The target, a bacterial GDP-mannose pyrophosphatase, has the sequence: MPISQKWKKTGSRPLASYRIFDIREDRYLLPRNGQEAPFYVLESPDWVNVIPLTEKEEVVLIRQFRFGLNETTVEIPGGIVDTGLTPLEAGRKELLEETGYASDHWEYLGFVHPNPAFLNNRCHTFLARNARKTAETALEESEEIEVVLFPFREVKDLIRGGFIRHSLVICAFYWLELKE

The starting design, a minibinder of 94 residues, has the sequence: MSVEELFALLRRKDIESLIEAAEEIRRRVERGDSKIVGSAFRALQMFVNDIRRNGSEEDKKRAKELAKELKELKKEVEELLEREERRERRRRGR

Predicted structure:
Amino acid sequence: MPISQKWKKTGSRPLASYRIFDIREDRYLLPRNGQEAPFYVLESPDWVNVIPLTEKEEVVLIRQFRFGLNETTVEIPGGIVDTGLTPLEAGRKELLEETGYASDHWEYLGFVHPNPAFLNNRCHTFLARNARKTAETALEESEEIEVVLFPFREVKDLIRGGFIRHSLVICAFYWLELKE
Amino acid sequence: MSVEELFALLRRKDIESLIEAAEEIRRRVERGDSKIVGSAFRALQMFVNDIRRNGSEEDKKRAKELAKELKELKKEVEELLEREERRERRRRGR
Repeated sequence: MPISQKWKKTGSRPLASYRIFDIREDRYLLPRNGQEAPFYVLESPDWVNVIPLTEKEEVVLIRQFRFGLNETTVEIPGGIVDTGLTPLEAGRKELLEETGYASDHWEYLGFVHPNPAFLNNRCHTFLARNARKTAETALEESEEIEVVLFPFREVKDLIRGGFIRHSLVICAFYWLELKE
Repeated sequence: MSVEELFALLRRKDIESLIEAAEEIRRRVERGDSKIVGSAFRALQMFVNDIRRNGSEEDKKRAKELAKELKELKKEVEELLEREERRERRRRGR
């Protein structure tokens, strides 16, 4: 029998609501012994990230403090797909707000499930070609972001060298590698 | 030292390791070894600037002195990378 046919969801209830995600408890009958057990899901809106390439073949990267690590990471621009926006609209908004860059040439690269063990969302990745700085940044009070440019050909070194360890960022660049 | 050892020095992010990384990058530039030099130098600058902003007072002073040395090294790195780019263009254009 397929594994998924052995798992029966018997209940679901909200546990908590926070600014950027909700927590729910789902209950299932365990296939091996038929007993009911709780499992926990973080409910999140979809996310988006953007690989912004300039005409000089530089990638617009950001450095951002990440509370989950208590460290600064090297990433690409991105954020939550706000209610009422498409992923593309959210990508354009996040790129502009976080870096001041804009682009007229967008390509959808794909999506991933960030962590299906407990998250129910997708992260959508776009390539923004010919990105140019057109405005000053517009950061929220809780954001502290530094914009840094690297030649695109050096990104593999940043990943190999452990300077980029954010899984969604690595996935985004792998999507781009697969497109080429 | 190996590429992996240079990356490991840079990831330590302490001022002593960054000074050692700068010396290795200089040695690579002097022998014309352009592999990973651009990315290593940019990571070095990034981490030196972190210490200048957030380090102890002693480390800030040392990072400021290292940053002065990096101005000259930057020119040498850029010159090396330009030479390699010109060589690649000539090979393709033939």

The site combines a nonpolar patch, formed by target F150, L158, G161 and F163, with a charged border that includes target R63, E146, E154, D157 and R160. From helix 1 of the binder, F7, L10 and R11 gather around target F163, while E4 pairs with target R160. Binder I36, in a loop, rests against target D157. Helix 3 supplies S39, R42, A43, M46, F47, D50 and R53, spanning the target surface from D157 to R63. All effects on binding described here are estimated from computed structures, and none has been tested experimentally.

The first candidate changes the binder's V to I at position 3, R to Q at position 42 and F to Q at position 47, and is predicted to bind much more weakly than the starting design. Originally, binder R42 forms a salt bridge with target E154 and lies against F150 and P151, while binder F47 meets target F163. Glutamine offers neither the charge nor the aromatic ring, which may explain the loss, but the candidate has no reliable modeled position in which to check this.

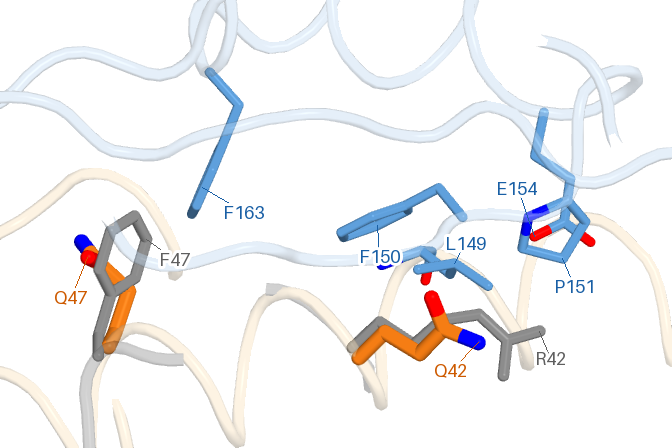
R to Q at position 42 and F to Q at position 47, with old side chains in gray, new ones in orange, and target residues, including F150, E154 and F163, in blue. Each close-up shows one of several predicted models, with close polar atoms joined by dashes; a bond that most other predictions lack is treated as absent in the text.

Replacing V with W at position 3 and L with K at position 10 is computed to be strongly unfavorable. Binder V3 only grazes target R160, whereas L10 lies against target F163. The new arrangement is uncertain, but tryptophan may crowd the edge of the site, and lysine would bring a charge to a nonpolar contact.

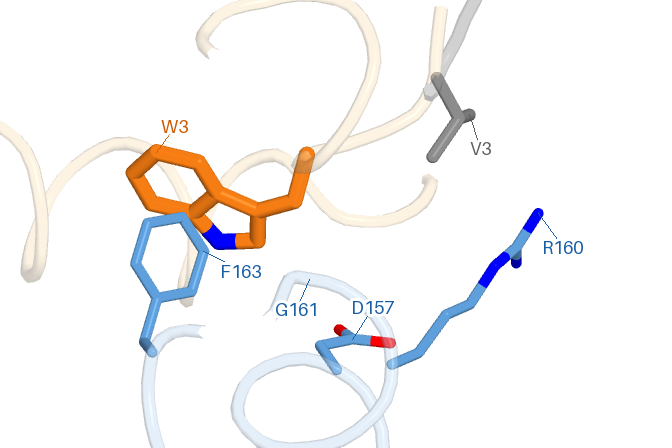
V to W at position 3, laid onto the earlier pose beside target D157, R160, G161 and F163.

With E to D at position 4, predicted binding is essentially unchanged. Aspartate keeps the salt bridge to target R160 despite being one methylene shorter, presumably because the flexible arginine can reach either acid. The starting design remains the running best.

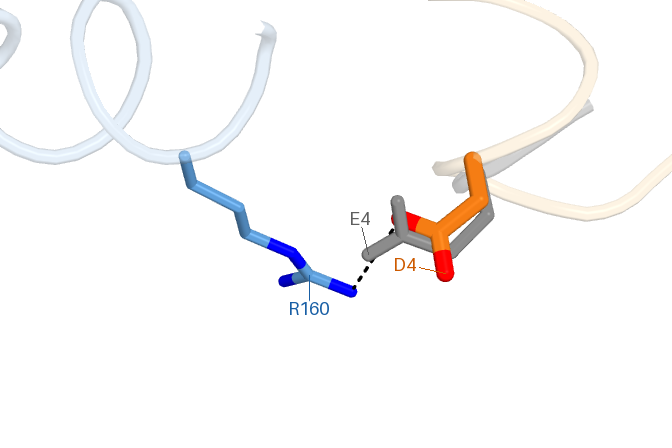
E to D at position 4, with target R160.

A candidate combining E to A at position 4, A to I at position 43 and M to R at position 46 is predicted to bind more weakly. Alanine gives up the salt bridge to target R160. Binder I43 reaches beyond target F163 to F150 and L158, while R46 exchanges methionine's contacts with target R63 and V74 for F150 and a salt bridge to E154. The binder shifts, and its R11 loses a hydrogen bond to the backbone of target G161 while finding others at target R63 and T72. These rearrangements could mask any benefit of the added packing.

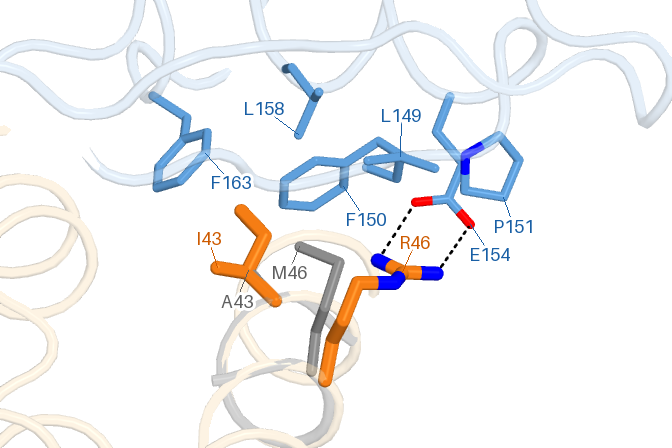
M to R at position 46 and A to I at position 43 near target F150, E154, L158 and F163, with the old binder laid onto the new pose.

On its own, R to L at position 42 is predicted to be damaging. Leucine still touches target F150 but loses P151 and the salt bridge to E154. Nearby, binder S39 trades its contact with target D157 for a backbone hydrogen bond with E154. Arginine appears to suit this position because it offers both a long stem for packing and a positive tip for the acid.

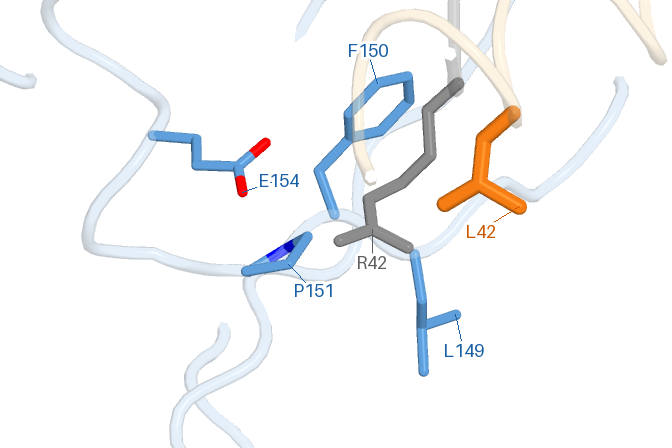
R to L at position 42, with target L149, F150, P151 and E154.

Together, E to D at position 4, F to M at position 7 and F to V at position 47 are computed to be unfavorable. Both M7 and V47 of the binder still reach target F163, but M7 lacks the phenylalanine's contact with target R160. Since D4 is tolerated alone, the loss of one or both aromatic rings is the likelier cause.

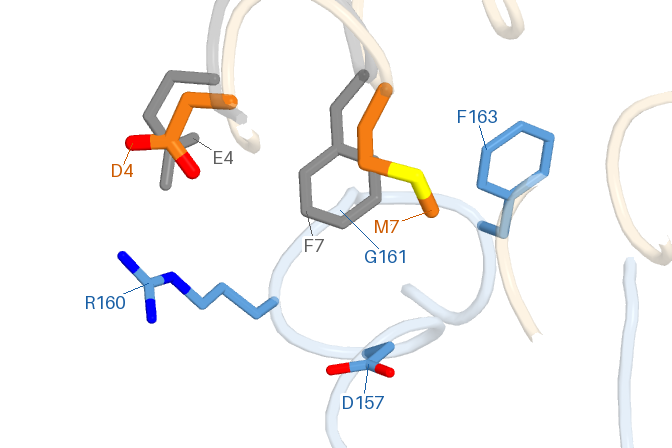
F to M at position 7 and E to D at position 4, with target D157, R160, G161 and F163.

The next candidate carries L to Y at position 10, F to Y at position 47 and R to K at position 53, and is predicted to bind more weakly. Binder Y47 stays against target F163, but Y10 fails to keep leucine's contact with that ring, and K53 loses arginine's salt bridge to target E146. The binder also moves on the surface, so the cost cannot be assigned to either lost contact alone.

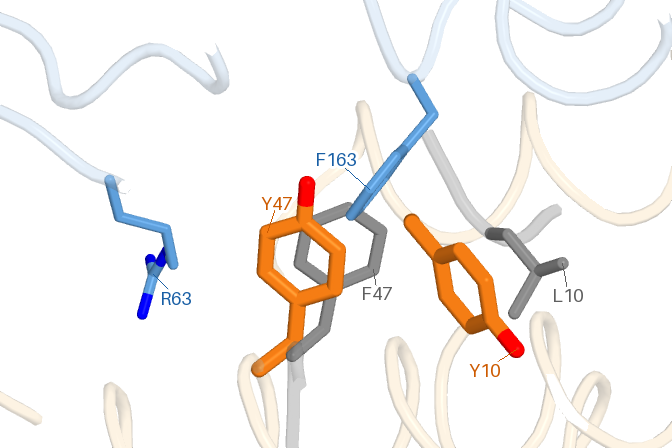
F to Y at position 47 and L to Y at position 10, with target R63 and F163.

Pairing I to V at position 36 with F to Y at position 47 is predicted to be tolerated, without gain, and neither replacement is carried forward. Binder V36 preserves the contact with target D157, as Y47 does with target F163. This suggests that the preceding candidate suffers mainly from its replacements at position 10 or 53.

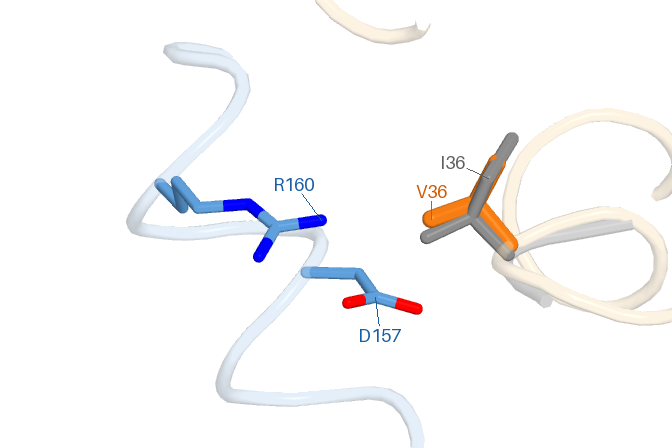
I to V at position 36, with target D157 and R160.

The combination of L to Y at position 10, S to K at position 39 and R to H at position 42 is predicted to be severely damaging. In the running best, these positions meet target F163, D157 and E154, respectively. No dependable complex emerges for the candidate, though histidine, shorter than arginine and mostly uncharged, is unlikely to preserve the salt bridge to target E154.

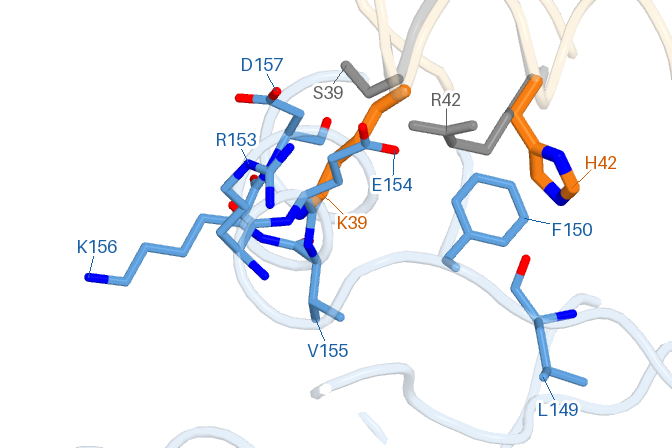
R to H at position 42 and S to K at position 39, laid onto the earlier pose near target F150, R153, E154 and D157.

Taken alone, I to V at position 36 is computed to be neutral and is not retained. Valine rests on target D157 as isoleucine does, so the extra carbon seems to contribute little in this loop.

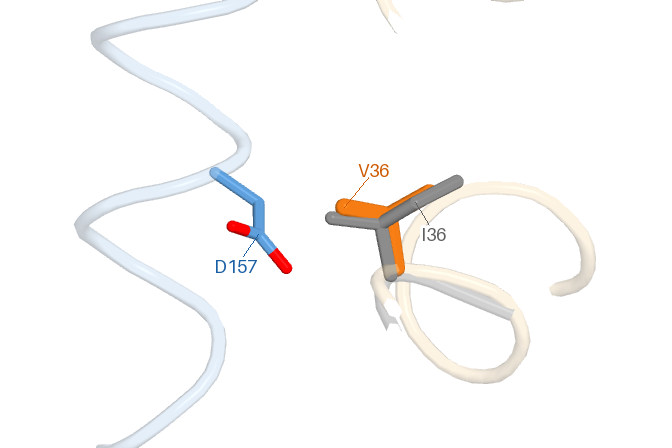
I to V at position 36, with target D157.

With I to Y at position 36 and D to W at position 50, the binder is predicted to bind far more weakly. Tryptophan cannot reproduce the salt bridge from binder D50 to target R63, and tyrosine may be too large for the space beside target D157. Both explanations are tentative, because the candidate cannot be placed on the target with confidence.

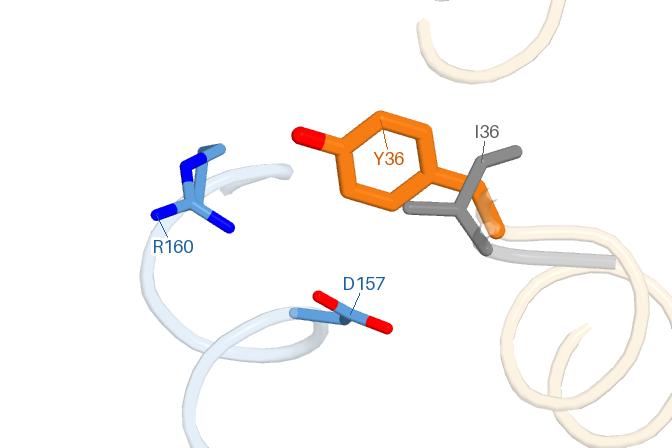
I to Y at position 36, with target D157 and R160.

Changing E to W at position 4, R to Q at position 11 and S to L at position 39 is computed to be unfavorable. Binder W4 makes no lasting contact in place of the salt bridge to target R160, and Q11 keeps target F163 but loses the hydrogen bond to the G161 backbone. Binder L39 gains contacts with target L158 and F163, yet the added packing apparently does not offset the polar interactions lost.

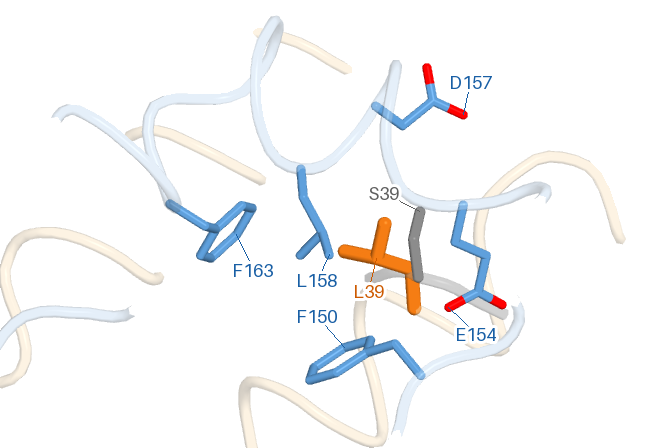
S to L at position 39, with target F150, E154, D157, L158 and F163.

The single replacement S to A at position 39 is predicted to be advantageous, and this candidate becomes the running best. Alanine remains against target D157 but gives up serine's hydrogen bond to it. Elsewhere, E85 in binder helix 4 gains a salt bridge to target R153. Alanine favors helices and has no hydroxyl to strip of water on binding, which may together be worth more than the hydrogen bond.

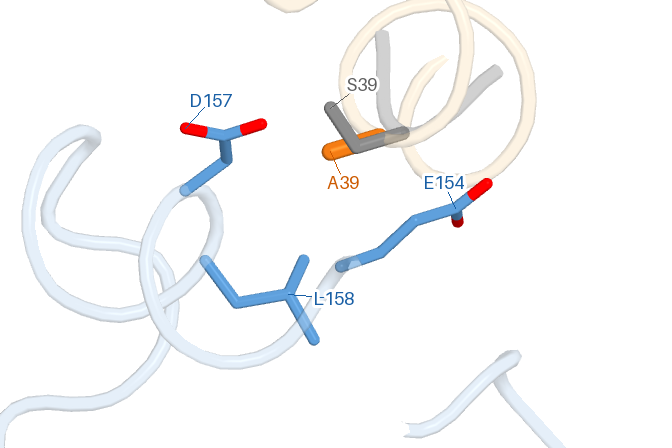
S to A at position 39, with target E154, D157 and L158.

On this background, R to D at position 11, D to E at position 50 and E to D at position 85 are computed to be highly unfavorable. Aspartate probably cannot match the reach of binder R11 toward target G161, G162 and F163, even though it removes a like charge near target R165. The other replacements alter the length of the acids paired with target R63 and R153. Without a credible modeled complex, the new contacts remain unknown.

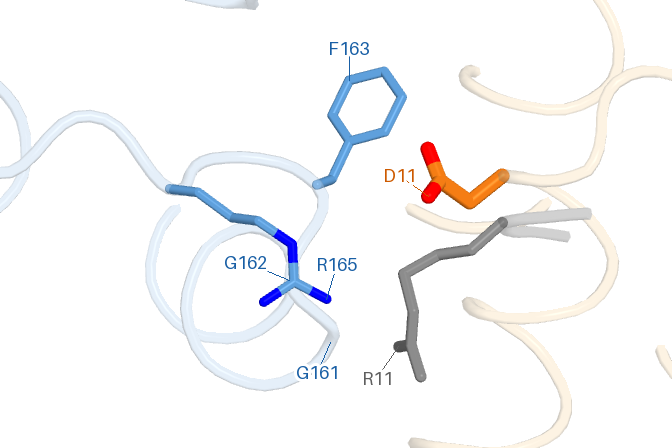
R to D at position 11, with target G161, G162, F163 and R165.

A candidate with V to D at position 3 and E to L at position 85 is predicted to bind more tightly, and both replacements join A39 in the running best. Where valine scarcely reaches target R160, binder D3 lies against it and forms a salt bridge. Binder L85 trades the salt bridge with target R153 for packing against the same residue. Better charge matching around target R160 is a plausible source of the gain, although neither replacement is tested alone.

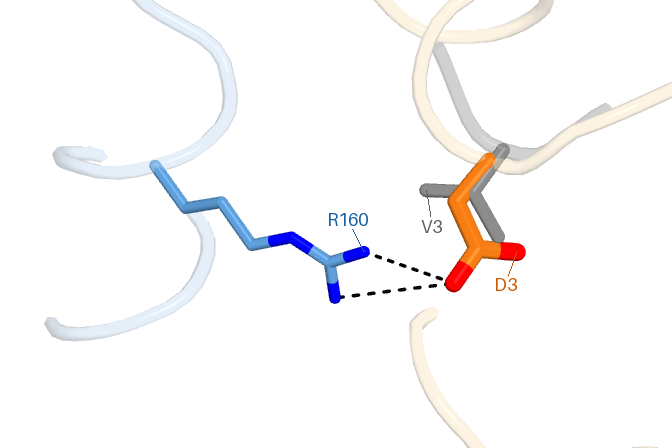
V to D at position 3, with target R160.

Introducing F to W at position 7 and R to Y at position 42 is predicted to weaken binding greatly. Binder W7 keeps target G161 and F163 but touches D157 instead of R160, and both D3 and E4 of the binder lose their salt bridges to that arginine. Binder Y42 covers target F150 and P151 without the salt bridge to E154. The aromatic side chains thus seem to preserve packing at the expense of charge pairing.

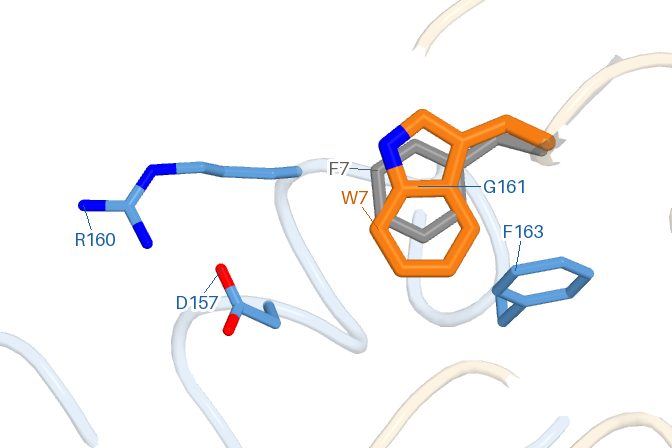
F to W at position 7, with target D157, R160, G161 and F163.

The set of E to D at position 4, F to Y at position 41 and A to L at position 43 is computed to be favorable and is carried forward. Binder L43 contacts target F150 and L158 as well as the F163 that alanine reaches. Binder D4 keeps the salt bridge to target R160, and position 41 makes no persistent target contact before or after. Fuller coverage of the nonpolar patch is a reasonable explanation, but it is not isolated, and isoleucine reaches the same residues in an earlier, unfavorable combination.

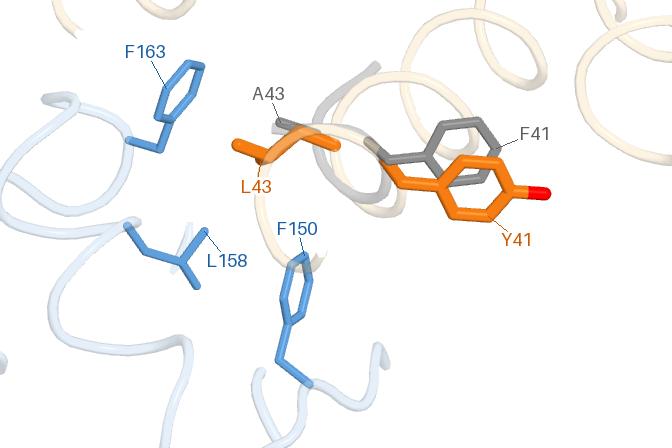
A to L at position 43 and F to Y at position 41, with target F150, L158 and F163.

This candidate is the best overall. It differs from the start by D3, D4, A39, Y41, L43 and L85, has a confidently modeled interface, and is predicted to bind much more tightly than the starting design. Its sequence is: MSDDELFALLRRKDIESLIEAAEEIRRRVERGDSKIVGAAYRLLQMFVNDIRRNGSEEDKKRAKELAKELKELKKEVEELLERELRRERRRRGR

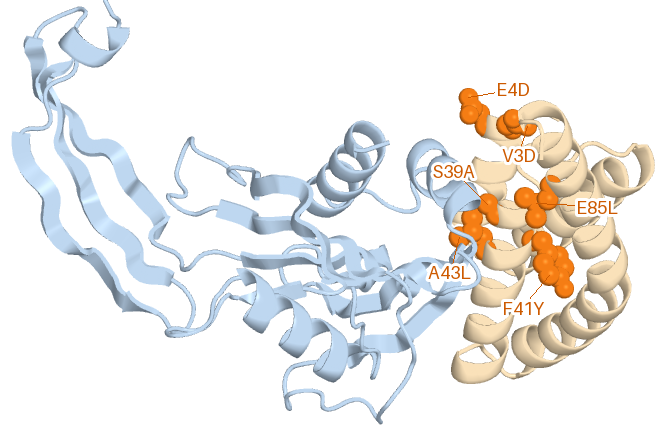
The whole final complex, with the target in pale blue, the binder in pale orange and the side chains that differ from the start as orange spheres.

The predictions favor a binder that surrounds target F163 with nonpolar side chains and pairs with the charges around it. On the binder, the center is carried by phenylalanine at position 7, leucine at 10 and an aromatic ring at 47, where tyrosine appears tolerated, with leucine at 43 extending toward target F150 and L158. Beside target D157, alanine is preferred to serine at position 39, and either isoleucine or valine serves at 36. At the border, the favored binder has acids at 3 and 4 for target R160, R11 for the target G161 backbone, R42 for target E154, D50 for target R63 and R53 for target E146. Of these pairings, only the one at position 42 is probed by removing the charge in a single replacement.

The predictions generally disfavor trading these polar contacts for hydrophobic bulk, although the peripheral salt bridge at binder position 85 appears dispensable. On the evidence of combined replacements, they also argue against lysine or tyrosine at position 10, methionine or tryptophan at 7, loss of the ring at 47, and large aromatic side chains at 3, 4, 36, 42 or 50.